Engineer: The surface this nanobody covers is a largely charged patch of helices and an adjoining loop on an acylphosphatase from Planctomycetota.

The target sequence is: MFAVQVRYYGRVQGVGFRATARDTARGFKLGGWVRNEPDGTVLLHAQGPESEVEAFLADLHERMSRFITREERTSVAASDKFSSRFEILR

The starting nanobody is: QVQLQESGGGLEQAGDSLRLSCAASGLTVSYRAMGWFRQAPGKEREFVAYIRGGTGDTYYTNSVKGRFTISRDNAKNTVYLQMNSLKPEDTAVYYCARGTRGYELTSLDDVEYWGQGTQVTVSS

A model of the two together, with the target as the first chain:
Amino acid sequence: MFAVQVRYYGRVQGVGFRATARDTARGFKLGGWVRNEPDGTVLLHAQGPESEVEAFLADLHERMSRFITREERTSVAASDKFSSRFEILR
Amino acid sequence: QVQLQESGGGLEQAGDSLRLSCAASGLTVSYRAMGWFRQAPGKEREFVAYIRGGTGDTYYTNSVKGRFTISRDNAKNTVYLQMNSLKPEDTAVYYCARGTRGYELTSLDDVEYWGQGTQVTVSS
Repeated sequence: MFAVQVRYYGRVQGVGFRATARDTARGFKLGGWVRNEPDGTVLLHAQGPESEVEAFLADLHERMSRFITREERTSVAASDKFSSRFEILR
Repeated sequence: QVQLQESGGGLEQAGDSLRLSCAASGLTVSYRAMGWFRQAPGKEREFVAYIRGGTGDTYYTNSVKGRFTISRDNAKNTVYLQMNSLKPEDTAVYYCARGTRGYELTSLDDVEYWGQGTQVTVSS
């Protein structure tokens, strides 16, 4: 199970980032979540087949690139929750 | 600027093969659905084939299954349609299309970008 977290920096809150991530995720065989962080960043977790996760992250980047100044990606353990659905967390 | 440029069309005889190419610039072909539509004289533009973003699963309209193969070369940023066992009813302008999503590119409403089209003519 391929799983990553990505932290997005820039003008990423208040621009529809989380909704866009959820909508984009519907096009891929993956699960995960996205949330706003208190420090002004957005944190995203994606897990599934590697090709699906990589395509999702690339598509999301294309849609949101004008708002992103930096991304930090970390490999993480897959979660038993969110294995097949993608949710906005509060 | 985004462009989808088709090439490889021409005049063929029934039973022949032809390969269409769609070179993309200003966008990447790997993570959204890419496909081919065609428009025969006097008919509506119709779905032929698409390749899904990510895993690259392929889908075909019934009349071309087993004869046409869509493929994608991510390194060349190019999508292909291999058309074997051509029939006169395959005569049409063929359009490359990029979908709005990674999946499900079977309707005109699903298309974000169109190519200019390339003519394929199949004589009996």

Numbering runs sequentially along each chain, with no antibody scheme. How do the two meet?

Analyst: Every structure and every verdict on binding here comes from computation, not measurement. In the binder's CDR1, Y31 lies across target A55, A58, D59 and E62, and R32 forms salt bridges with target D59 and E62. In CDR2, R52 and T55 engage target E52, while D57 pairs with target K29. In CDR3, R98 pairs with target E62, the T100 backbone hydrogen-bonds to target R63, and Y103 rests on target G27.

Engineer: R101G: keep or toss, binding-wise?

Analyst: Keep; predicted binding improves, and this candidate becomes the baseline. This CDR3 position only grazes target R63 as either residue, but binder R32 now also sits against target D59. Removing a positive charge near a target arginine may help.

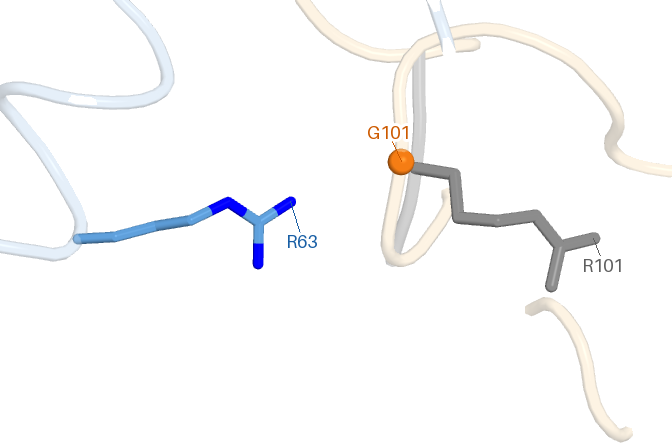
R101G beside target R63, with the old side chain gray, the new one orange and target residues blue. Dashes in these pictures mark polar contacts in a single prediction; the discussion ignores those that don't recur across predictions.

Engineer: How does R98N compare with that baseline?

Analyst: It probably underperforms by a wide margin. Binder R98 forms a salt bridge with target E62, and with asparagine no reliable bound structure emerges. A shorter, neutral side chain presumably cannot replace that pairing.

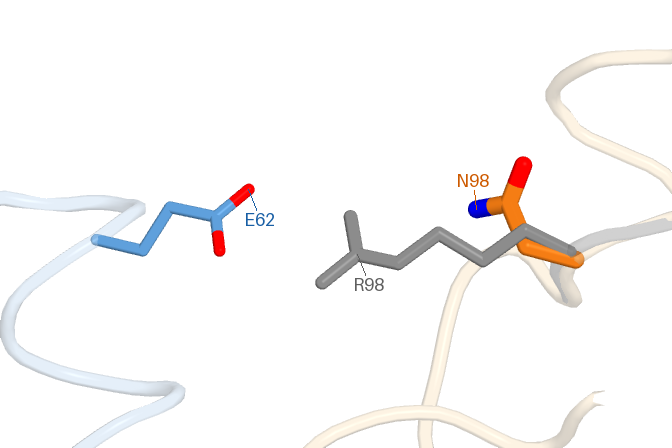
R98N laid onto the baseline's pose, with target E62.

Engineer: Does T55N with G102S favour binding or disfavour it?

Analyst: The pair is predicted to disfavour it strongly. Binder T55 hydrogen-bonds to target E52 and rests against it, while G102 in CDR3 skims target G27 and F28. The candidate has no dependable placement, and either mutation could be responsible.

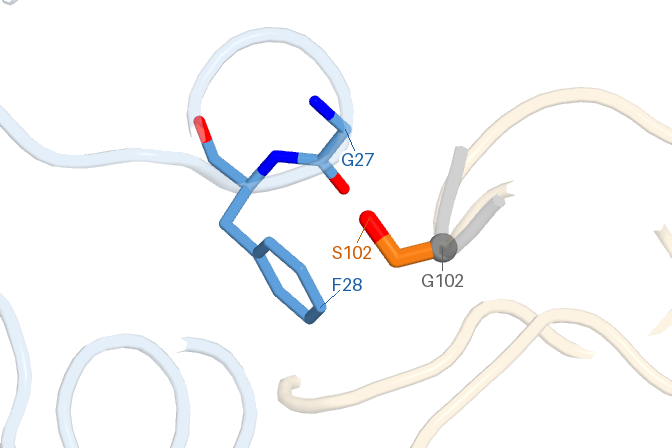
G102S laid onto the baseline's pose, with target G27 and F28.

Engineer: Does T55S make the binder stickier?

Analyst: No, it is modelled as about equally sticky, so the baseline keeps threonine. Serine retains the hydroxyl and the side-chain and backbone hydrogen bonds to target E52, but loses the packing against it. Threonine's methyl group seems dispensable.

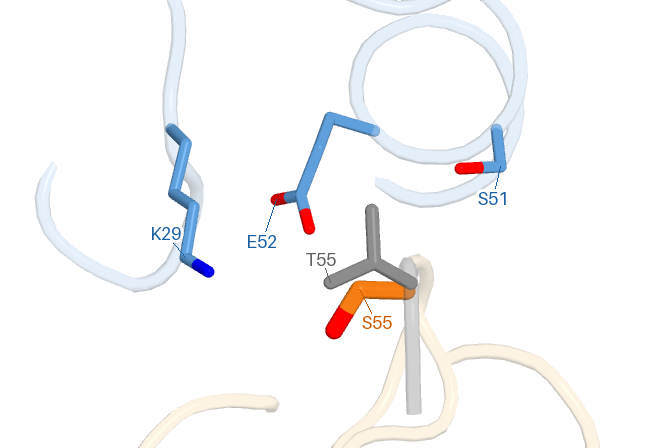
T55S with target K29, S51 and E52.

Engineer: After Y103Q, how well does it bind?

Analyst: Probably better than before, and Q103 joins the baseline. The tyrosine lies against target G27, with a hydrogen bond between their backbones. Glutamine gives up that bond but contacts both G27 and F28 of the target. A slimmer, flexible side chain may fit better where this helix turns into a loop.

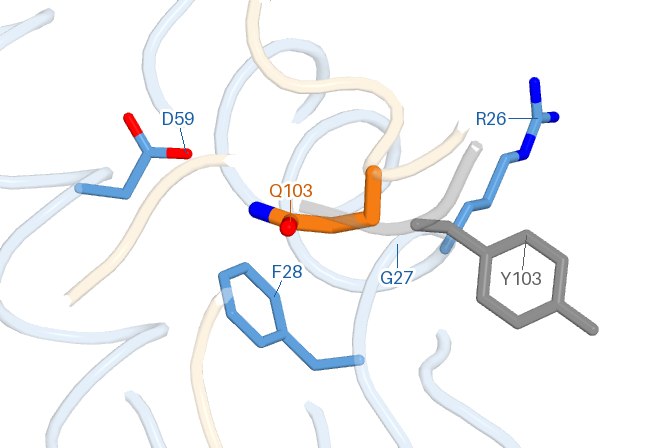
Y103Q with target R26, G27, F28 and D59.

Engineer: D57E plus T100R: keep or toss?

Analyst: Keep both; computed binding improves. Binder E57 preserves the salt bridge to target K29, though it comes near the like charge of target E52. Binder R100 has no steady contact in this candidate, whereas the T100 backbone bonds to target R63. These contacts don't explain the gain, and neither mutation can take sole credit.

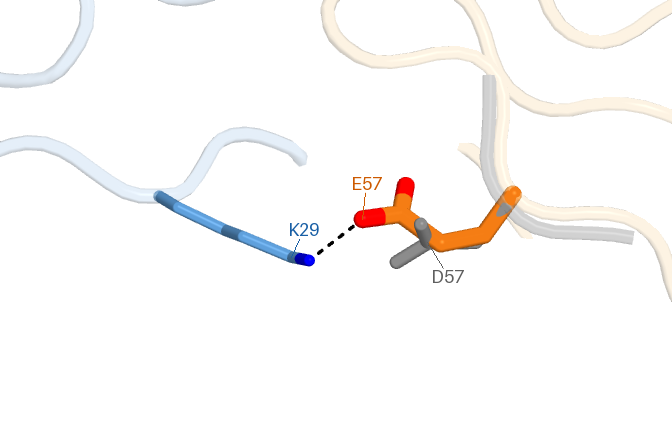
D57E with target K29.

Engineer: Evaluate R32H, R52H and R98L together against the baseline.

Analyst: This candidate probably falls far short. Binder R32 pairs with target D59 and E62, R52 with target E52, and R98 with target E62. With mostly neutral histidines and a nonpolar leucine there, no convincing complex appears. Lost charge pairing is a likely cause, though the mutations cannot be separated here.

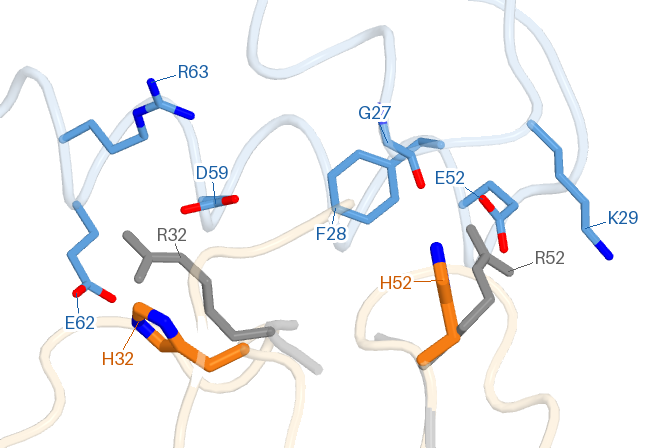
R52H and R32H laid onto the baseline's pose, with target G27, F28, K29, E52, D59, E62 and R63.

Engineer: Does R52H alone favour binding or disfavour it?

Analyst: It disfavours it heavily in the prediction. Despite lying near positive target K29, binder R52 both pairs with target E52 and hydrogen-bonds to the target's G27 backbone. Histidine leaves the docking uncertain, plausibly because it lacks the reach and charge to do both jobs.

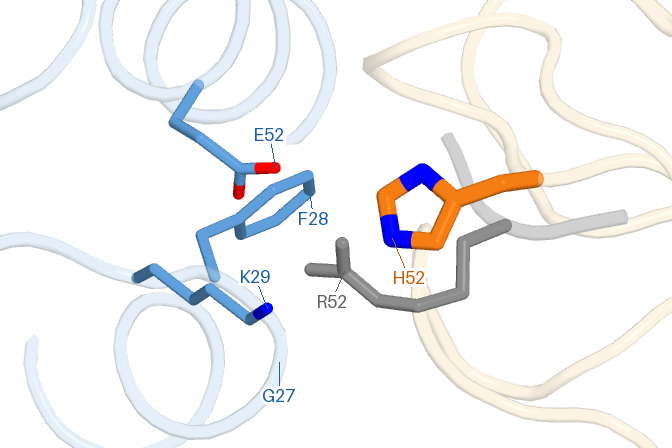
R52H with target G27, F28, K29 and E52.

Engineer: Do T28S, T55S and E104Y together make it stickier?

Analyst: Yes, it is predicted to be stickier, and all three enter the baseline. Binder S55 keeps the hydrogen bonds to target E52, loses the packing there and adds a bond to target S51. Binder R52 gains packing against target K29, while Q103 loses it with target F28. Positions 28 in CDR1 and 104 in CDR3 have no steady target contact before or after. Since T55S alone is neutral on an earlier baseline, the credit belongs to the combination.

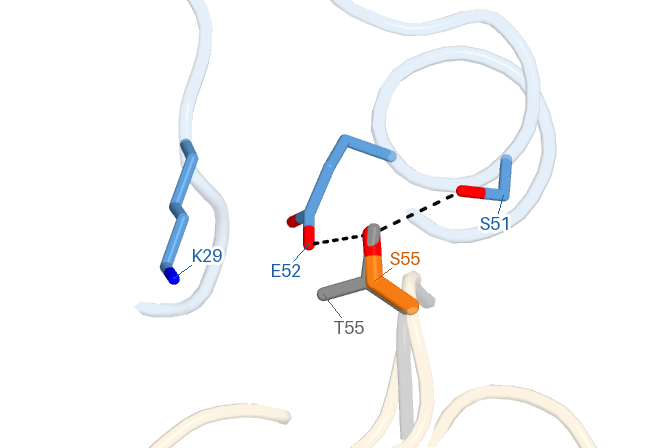
T55S with target K29, S51 and E52.

Engineer: How well does it bind after Y31V?

Analyst: Probably less well, so tyrosine stays. Binder Y31 spans target A55, A58, D59 and E62 and hydrogen-bonds to E62, while valine reaches only A58 and D59. Binder L27 gains contact with target E62, but binder R32 and R98 both lose their salt bridges to it. The tyrosine may help hold that glutamate in place for the arginines.

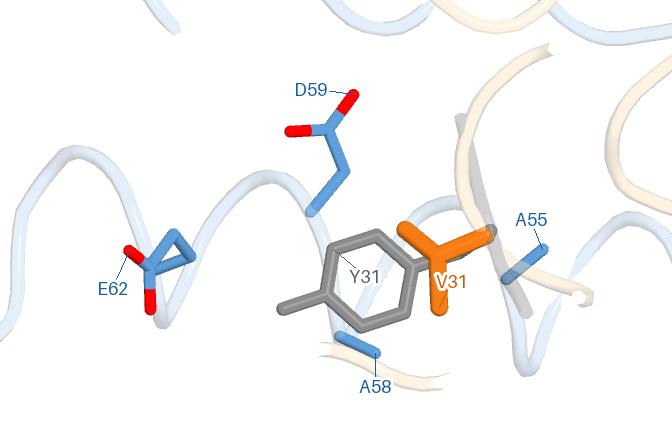
Y31V with target A55, A58, D59 and E62.

Engineer: Y31F with R52Y: keep or toss?

Analyst: Toss; predicted binding worsens sharply, with no trustworthy complex to inspect. Phenylalanine lacks the hydroxyl that Y31 can offer target E62, and tyrosine at binder position 52 cannot form a salt bridge with target E52. Given R52H, losing the arginine may be enough, so the effect of Y31F itself remains unknown.

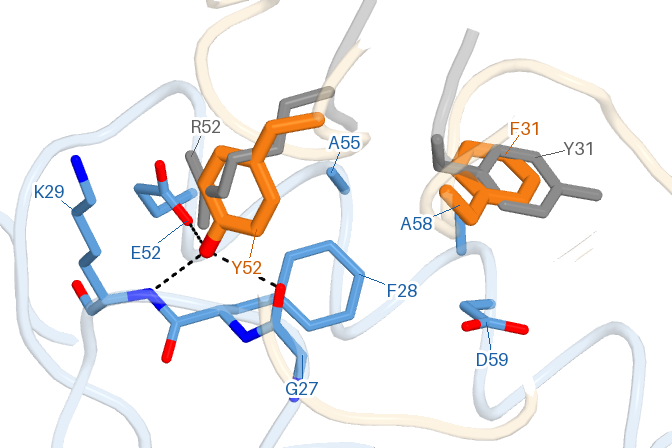
Y31F and R52Y with target G27, F28, K29, E52, A55, A58 and D59.

Engineer: How does a candidate with R52W, E57P and G102N compare with the baseline?

Analyst: It probably does far worse. It removes the charges that pair with target E52 and K29 and adds a side chain where binder G102 brushes target G27 and F28. Proline may also distort CDR2. No clear binding arrangement emerges, and no single mutation can be blamed.

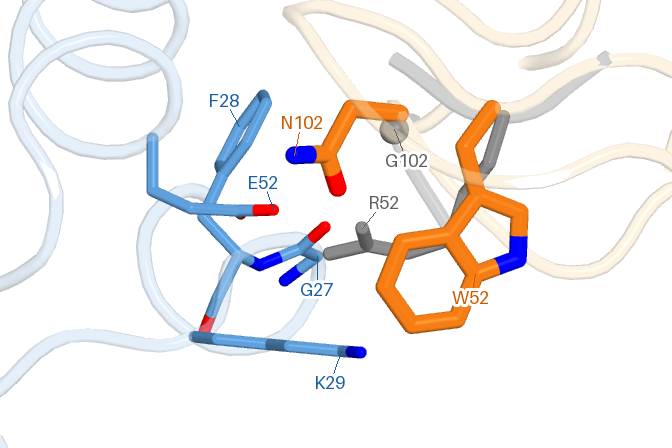
R52W and G102N laid onto the baseline's pose, with target G27, F28, K29 and E52.

Engineer: Does R100G favour binding or disfavour it?

Analyst: It is expected to disfavour it, so R100 stays. In the current baseline, the R100 backbone hydrogen-bonds to target R63, and glycine keeps that bond. Binder L27 and Q103 gain packing with target E62 and F28 respectively, while binder R52 loses it with target K29. The contacts give no clear explanation, though glycine might make CDR3 too flexible.

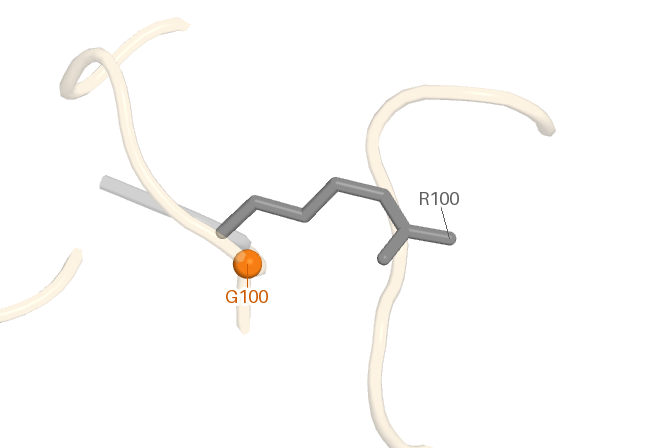
R100G, with no target residue near enough to be drawn.

Engineer: Is the binder stickier with G54R?

Analyst: No, it is modelled as far less sticky. G54 in CDR2 lightly touches target F28, S51, E52 and A55, and with arginine the binder finds no reliable position. There is probably too little room for a large side chain, even one that complements the nearby acids.

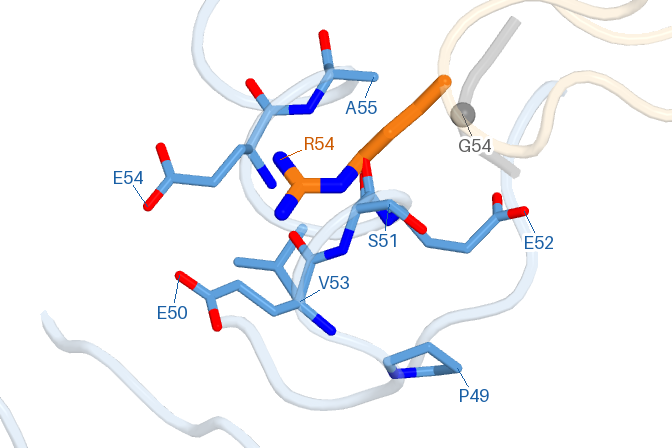
G54R laid onto the baseline's pose, with target residues P49 through A55.

Engineer: After R98A, how well does it bind?

Analyst: Probably much less well than before. Alanine removes the salt bridge to target E62, and the bound arrangement becomes uncertain. A polar and a small nonpolar replacement thus fare alike, suggesting that this position needs arginine's charge and length.

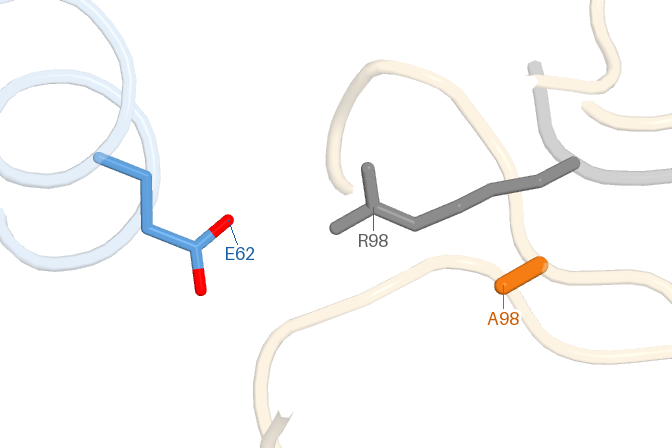
R98A with target E62.

Engineer: R32F and G54N: keep or toss?

Analyst: Toss; computed binding is far worse, and no credible complex forms. Phenylalanine cannot reproduce the salt bridges from binder R32 to target D59 and E62, and asparagine may crowd the spot where binder G54 approaches target S51 and E52. Either could account for the loss.

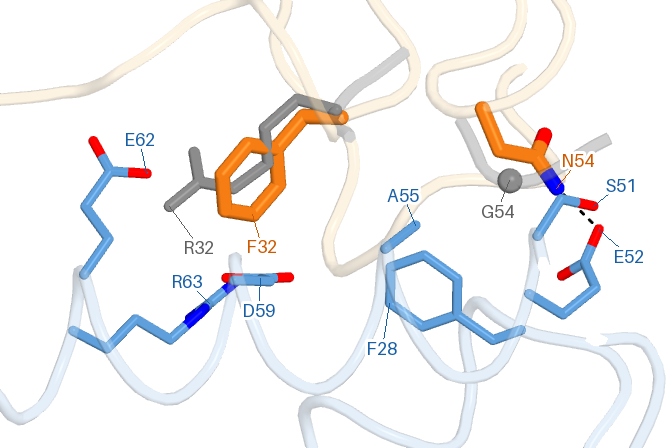
R32F and G54N with target F28, S51, E52, A55, D59, E62 and R63.

Engineer: Evaluate E57W against the baseline.

Analyst: It probably underperforms badly. Aspartate and glutamate at this CDR2 position both pair with target K29, whereas tryptophan yields no dependable placement. The lost negative charge, the added bulk or both may be responsible.

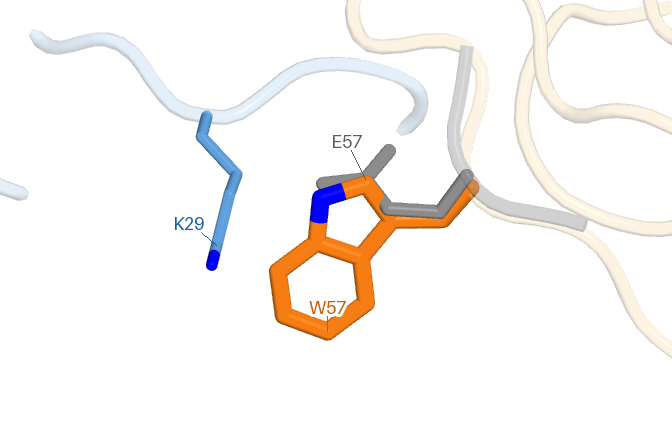
E57W with target K29.

Engineer: Which design comes out best overall?

Analyst: The one carrying T28S, T55S, D57E, T100R, R101G, Y103Q and E104Y. It is predicted to bind far better than the starting nanobody, and its interface is modelled with confidence.

Its sequence is: QVQLQESGGGLEQAGDSLRLSCAASGLSVSYRAMGWFRQAPGKEREFVAYIRGGSGETYYTNSVKGRFTISRDNAKNTVYLQMNSLKPEDTAVYYCARGRGGQYLTSLDDVEYWGQGTQVTVSS

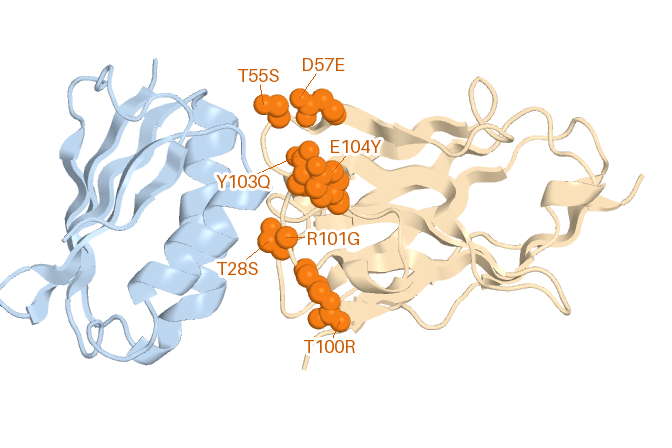
The whole final complex, with the target pale blue, the binder pale orange and side chains that differ from the start as orange spheres.

Engineer: So what does this target want from a binder?

Analyst: The predictions favour matched charges: binder arginines at 32 and 98 facing the target's D59 and E62 patch, another at 52 reaching target E52 and the G27 backbone, and an acid at 57 for target K29. Single mutations support this at 52, 57 and 98, while the case for R32 rests on its contacts and on combined mutations.

They also favour a binder tyrosine at 31 lying along the helix, a small hydroxyl side chain at 55 beside target S51 and E52, and glutamine over tyrosine at 103 against target G27. Glycine is preferred to arginine at binder positions 54 and 101, but the reverse holds at 100. The changes they discourage are neutralising the salt-bridging residues, shrinking Y31 to valine and adding bulk at G54.